Student: The target is an HMA domain-containing protein from Nocardioidaceae, possibly just one domain of it. Its sequence is: MSVQFEVRIDGMTCNRCVESVTNALGDLDGVHGVEVDLNPGAVSSARVTADQQLEPRVLRSTLAKAGFSIAREP

The starting design is this 80-residue minibinder: SNWGARASMFRLRGQTYLLTVESRDGRVIRAGAYLILNGDSDNRRPLSARELEELRDLIPEDFRRIYRRVLDFLRRVERQ

Predicted starting complex, target first:
């Protein structure tokens, strides 16, 4: 009944950033869990487990409010 | 030096938990486990190592990656 998807995130450089992203994504309706890996100097990732895939607009807005942007696809 | 961080937030039986770890050069330098209260991520209660041990078999496999590292760190801190 749930799906897991990945969000690639630019701009995470500190521990507070990891917690901020984790909390912001985890607070979204329908999210059951989030695991965030910070890679300094590179693109970081969040794996989200939720009822359904969230819209890119919602993800982008949520991350932008926390001070981060979604990384461009290679 | 290789610095990194990981956080896992997950729900168990109506409660929300947060595990965090910071590493440098492969070593855990800071870690914590928390119960998130009232759906407010700023309202958190730290868990003891014993409380975290009680969750071991309840944590879904997808969220166990840092469990051992956090538990070991908490045990080390509590012995001091």
């Amino acid at each position: 009944m749930s799906v897991q998807f990945e969000v690639r995130i630019d701009g995470m450089t500190c521990n507070r950033c990891v917690e901020s992203v984790t909390n912001a994504l985890g607070d979204l309706d329908g999210v059951h869990g989030v695991e965030v890996d910070l890679n300094p100097g590179a693109v970081s990732s969040a794996r989200v487990t939720a009822d359904q895939q969230l819209e890119p607009r919602v993800l982008r807005s949520t991350l932008a409010k926390a001070g981060f942007s979604i990384a461009r696809e290679p | 030096s290789n610095w990194g961080a990981r956080a896992s937030m997950f729900r168990l039986r109506g409660q929300t938990y947060l595990l965090t770890v910071e590493s440098r050069d492969g070593r855990v330098i800071r870690a914590g486990a928390y119960l998130i209260l009232n759906g407010d991520s700023d309202n958190r209660r730290p868990l003891s190592a014993r409380e975290l041990e009680e969750l071991r078999d309840l944590i879904p496999e997808d969220f166990r990656r840092i469990y051992r590292r956090v538990l070991d760190f908490l045990r080390r801190v509590e012995r001091q």

Where does it sit on the target?

Tutor: Its first strand pairs with the target's backbone from H32 to L38, and its side chains also reach the target helix bearing N15, E19, T22 and N23. All structures and effects on binding here are computed predictions, not measurements.

Student: The start is our working design. Binder R65, in the second helix, forms a salt bridge with target E35, close to the like charge of target R47. Does R65W gain or lose predicted affinity?

Tutor: It loses predicted affinity. The tryptophan finds no lasting contact with the target. Binder R6 picks up a salt bridge to E35, but apparently that does not compensate. R65 stays.

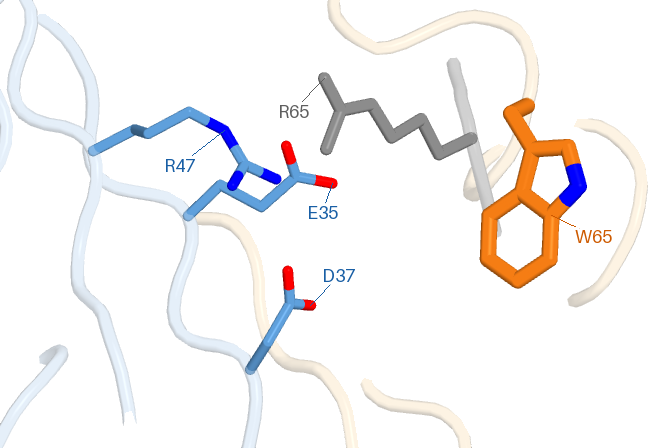
R65W is shown with the old side chain in gray, the new one in orange and target E35, D37 and R47 in blue. Dashes in these pictures mark polar contacts in a single prediction; some don't hold up in repeat predictions, and the text doesn't count them.

Student: Binder S8, on the first strand, hydrogen-bonds to target E35. Is S8D predicted to improve on the working design?

Tutor: No, it is a step backward. The model cannot place this candidate reliably, so its contacts are unknown. Repulsion is a plausible cause, since aspartate would put a negative charge beside the target's glutamate.

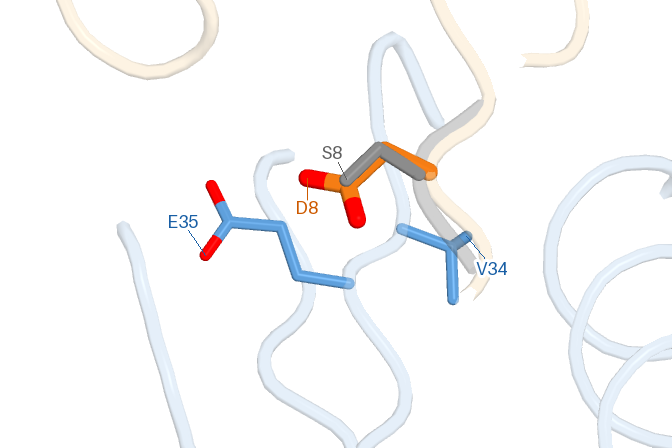
S8D is shown with target V34 and E35.

Student: Binder S41 sits in a loop against target N23. How does S41D fare?

Tutor: It fares worse in the prediction. The aspartate keeps that contact and adds a hydrogen bond to N23, but binder R65 loses its salt bridge to target E35. Extra negative charge may be unwelcome on this rather acidic target face.

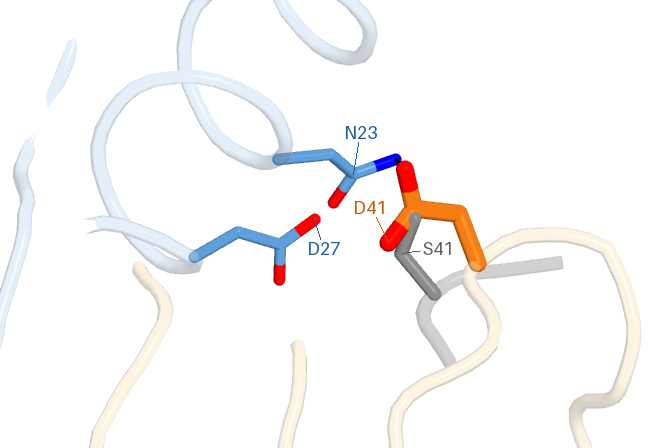
S41D is shown with target N23 and D27.

Student: Binder A7, on the first strand, touches target T22 and makes a backbone hydrogen bond with target V36. Does A7L give the target a stronger predicted partner?

Tutor: No, a weaker one is expected. Leucine keeps the backbone bond but meets target V18 and E19 instead of T22. Binder W3, R6 and R65 each lose an interaction, suggesting that the added bulk shifts the fit.

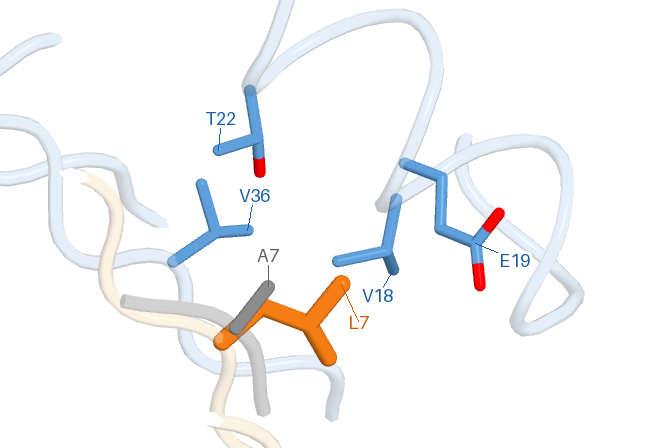
A7L is shown with target V18, E19, T22 and V36.

Student: Back to binder S8 and its hydrogen bond to target E35. What happens to modelled affinity with S8F?

Tutor: Modelled affinity falls, and again the binding arrangement is too uncertain to read. Neither phenylalanine nor charged aspartate can donate a side-chain hydrogen bond, so both results fit a need for serine's small hydroxyl.

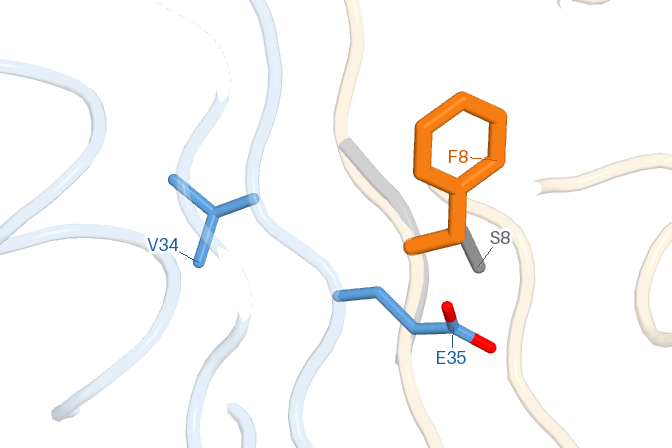
S8F is shown with target V34 and E35.

Student: Binder W3, early in the first strand, rests against target C14, N15 and L38. Does W3Y gain or lose computed affinity?

Tutor: It gains computed affinity, and W3Y enters the working design. Tyrosine touches only L38, but binder A5 now reaches target N15 and L38. The smaller ring may let the neighboring strand segment settle closer, even though it touches less of the target itself.

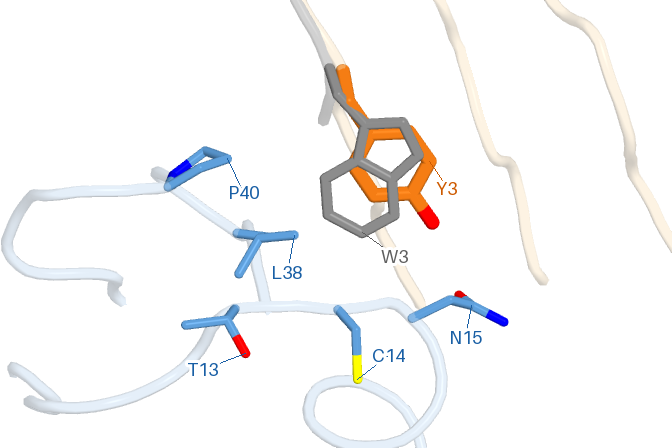
W3Y is shown with target T13, C14, N15, L38 and P40.

Student: In this working design, binder S41 both touches and hydrogen-bonds to target N23. Is S41F predicted to be an improvement?

Tutor: Yes, and it is carried forward. Phenylalanine gives up the hydrogen bond and lies against target E19 and N23. These are a helical turn apart, and the ring probably covers the carbon portions of both without the charge that aspartate brings.

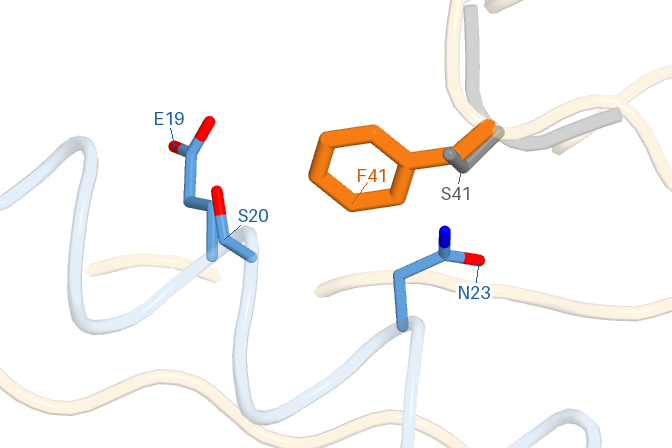
S41F is shown with target E19, S20 and N23.

Student: Binder R6, on the first strand, lies along target E35 and D37 and forms a salt bridge with D37. How does R6F compare with the working design?

Tutor: It is predicted to fare far worse. The ring still touches D37, but the salt bridge and E35 contact vanish, and binder S8 loses its hydrogen bond to E35. Arginine seems both to complement this acidic patch and to support the interaction nearby.

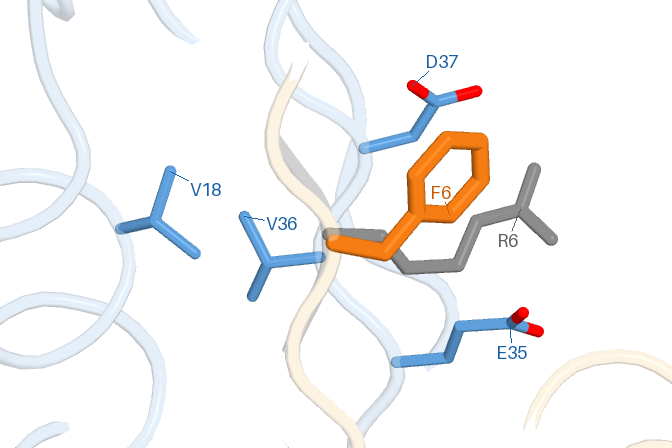
R6F is shown with target V18, E35, V36 and D37.

Student: Binder M9, also on the first strand, contacts target T22 and pairs its backbone with target V34. Does M9I make a stronger partner in the model?

Tutor: No, the model makes it a weaker one. Isoleucine keeps both interactions and also leans on V34, while binder R44 comes near the like charge of target R16. Its branched shape may fit less well than flexible methionine, though the contacts give no clear cause.

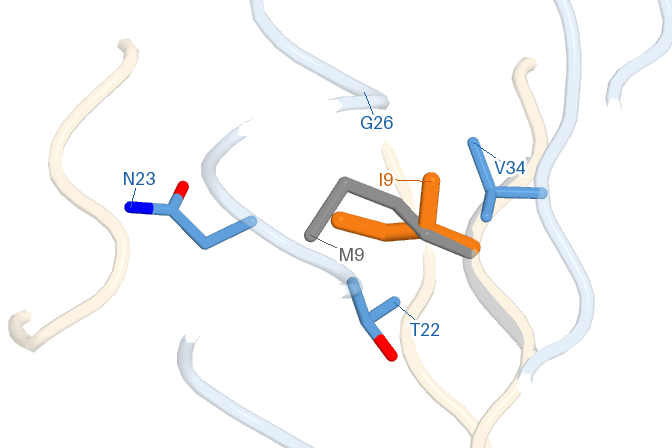
M9I is shown with target T22, N23, G26 and V34.

Student: What happens to predicted affinity when that same methionine against target T22 is replaced in M9Q?

Tutor: Predicted affinity falls. Glutamine keeps the backbone pairing and hydrogen-bonds to target N23, but leaves T22. Together, the two substitutions suggest that this position prefers a side chain that is both nonpolar and unbranched. M9 stays.

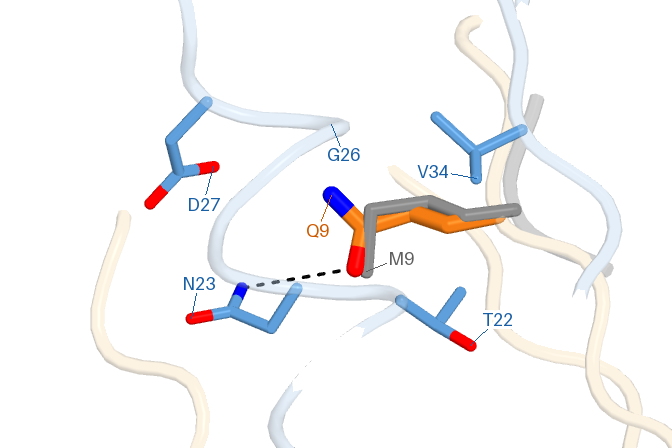
M9Q is shown with target T22, N23, G26, D27 and V34.

Student: Binder F63, in a loop, lies over target G33. Does F63Y gain or lose modelled affinity?

Tutor: It gains modelled affinity and joins the working design. Tyrosine still covers G33, adds contact with target E35 and hydrogen-bonds to the backbone of target V34. Binder S8 also nestles against E35. The added hydroxyl likely anchors a ring that already suits the flat surface left by glycine.

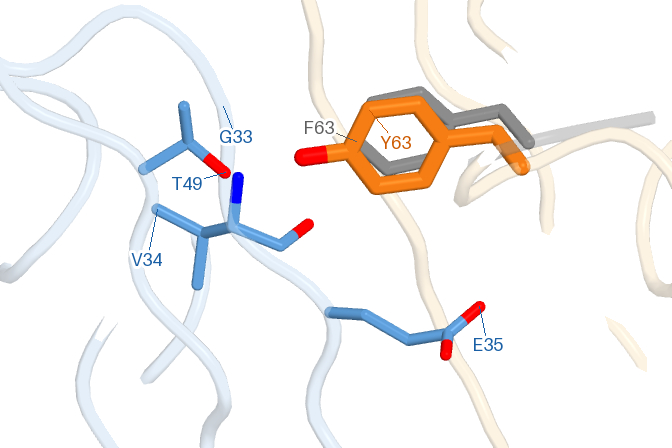
F63Y is shown with target G33, V34, E35 and T49.

Student: Binder loop residue F41 spans target E19 and N23. Is F41Y predicted to improve on the working design?

Tutor: No, it is a step backward, so F41 stays. Tyrosine retains N23 but loses E19, and binder M9 trades target T22 for G33. This hydroxyl finds no hydrogen-bond partner on the target and may push the ring out of position.

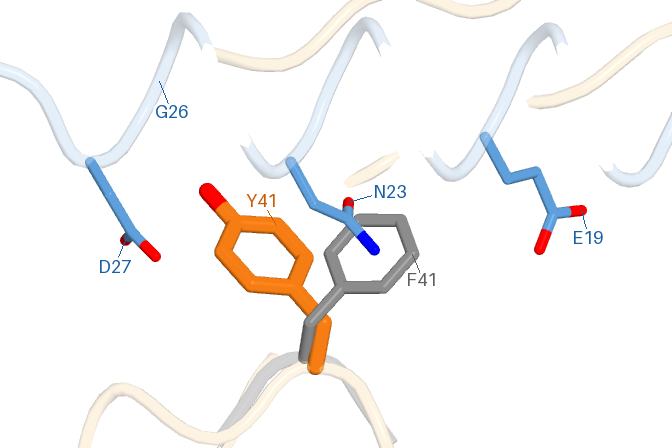
F41Y is shown with target E19, N23, G26 and D27.

Student: Binder A5, on the first strand, touches target N15 and L38 and shares a backbone hydrogen bond with L38. How does A5R fare?

Tutor: Far worse, by the prediction. Arginine keeps the L38 interactions, touches target V18, bonds to the backbone of N15 and forms a salt bridge with target E19. However, binder Y3, A7 and E22 lose their contacts with target L38, T22 and N15, respectively. The long side chain probably wedges apart surfaces that alanine lets meet.

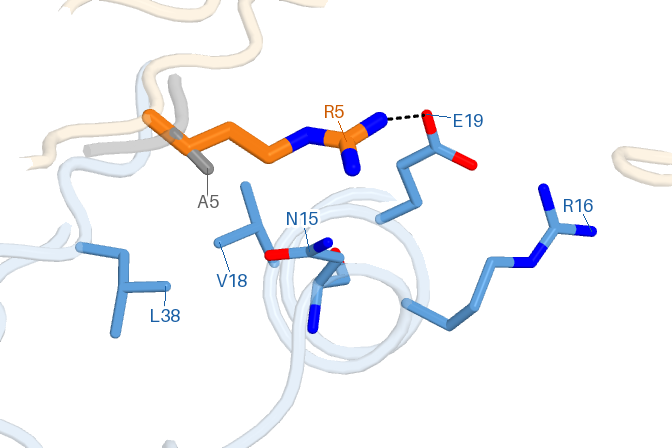
A5R is shown with target N15, R16, V18, E19 and L38.

Student: Binder T20, on the second strand, now only grazes target E19. Is T20V expected to give the target a stronger partner?

Tutor: No, a weaker one is expected. Valine makes fuller contact with E19, so the contacts do not explain the result. The two side chains are similar in shape, and threonine's hydroxyl may simply suit a charged neighbor better.

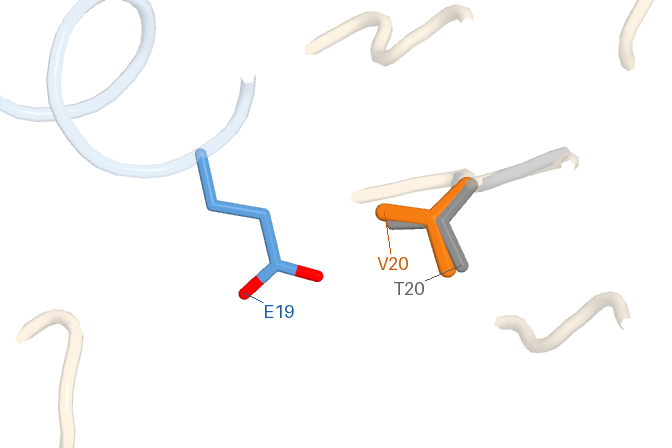
T20V is shown with target E19.

Student: Binder D62, in a loop, hydrogen-bonds to target Q4 and, through its backbone, to target R47. What happens to computed affinity with D62P?

Tutor: Computed affinity holds about steady. Proline loses both bonds and merely brushes target Q4 and E35. Those bonds may contribute little, or a stiffer loop may offset their loss. The working design keeps D62.

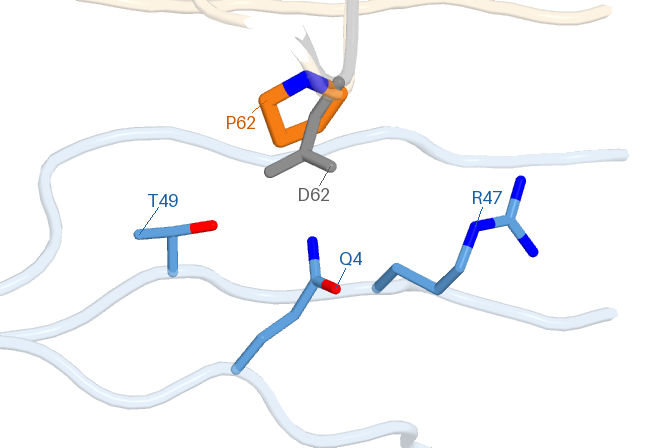
D62P is shown with target Q4, R47 and T49.

Student: Binder F10, on the first strand, has only glancing contact with target H32 and G33. Does F10L gain or lose predicted affinity?

Tutor: It loses a great deal of predicted affinity. Leucine skims the same residues, so direct contacts do not account for the drop. Binder Y63, however, exchanges its hydrogen bond to target V34 for bonds to target T49 and the G33 backbone. F10 may help position that tyrosine or support the binder's fold.

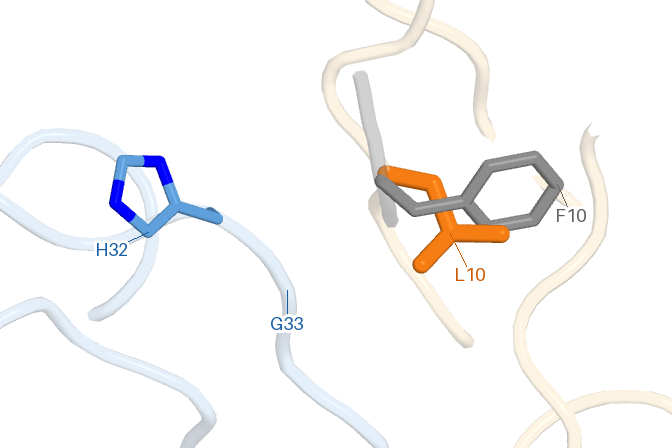
F10L is shown with target H32 and G33.

Student: Which candidate is best overall?

Tutor: It is W3Y/S41F/F63Y, which ranks far above the start and has a confidently predicted interface. Its sequence is: SNYGARASMFRLRGQTYLLTVESRDGRVIRAGAYLILNGDFDNRRPLSARELEELRDLIPEDYRRIYRRVLDFLRRVERQ

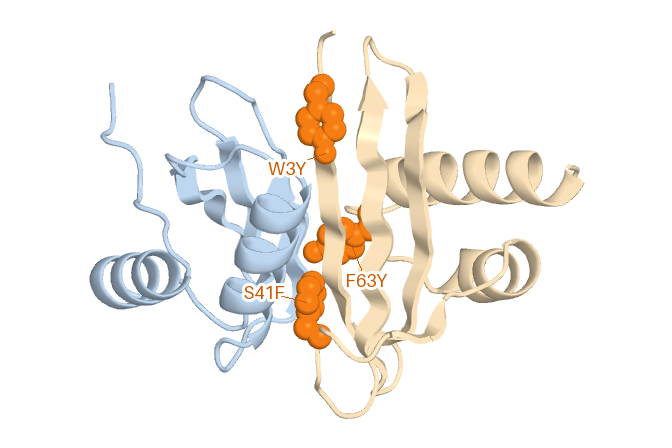
The whole final complex is shown with the target in pale blue, the binder in pale orange and the W3Y/S41F/F63Y side chains as orange spheres.

Student: What does this target want from a binder?

Tutor: The predictions favor a strand whose A5, A7, M9 and R11 pair with the backbone of target L38, V36, V34 and H32. Along that binder strand, they prefer tyrosine over tryptophan at 3, small side chains at 5 and 7, flexible, nonpolar methionine at 9 and phenylalanine at 10. Toward target D37 and E35, they favor a positive charge at binder position 6 and a small hydrogen-bond donor at 8.

Around the strand, they favor phenylalanine at binder position 41, across target E19 and N23, and tyrosine at 63, where the hydroxyl reaches the target's backbone. Binder T20 and R65 do better than their nonpolar replacements, while 62 tolerates proline.

They disfavor aspartate at binder positions 8 and 41, phenylalanine at 8, tyrosine at 41 and bulk at 7. The largest predicted penalties come from putting arginine at 5, replacing the charge at 6 with a ring, and removing the ring at 10.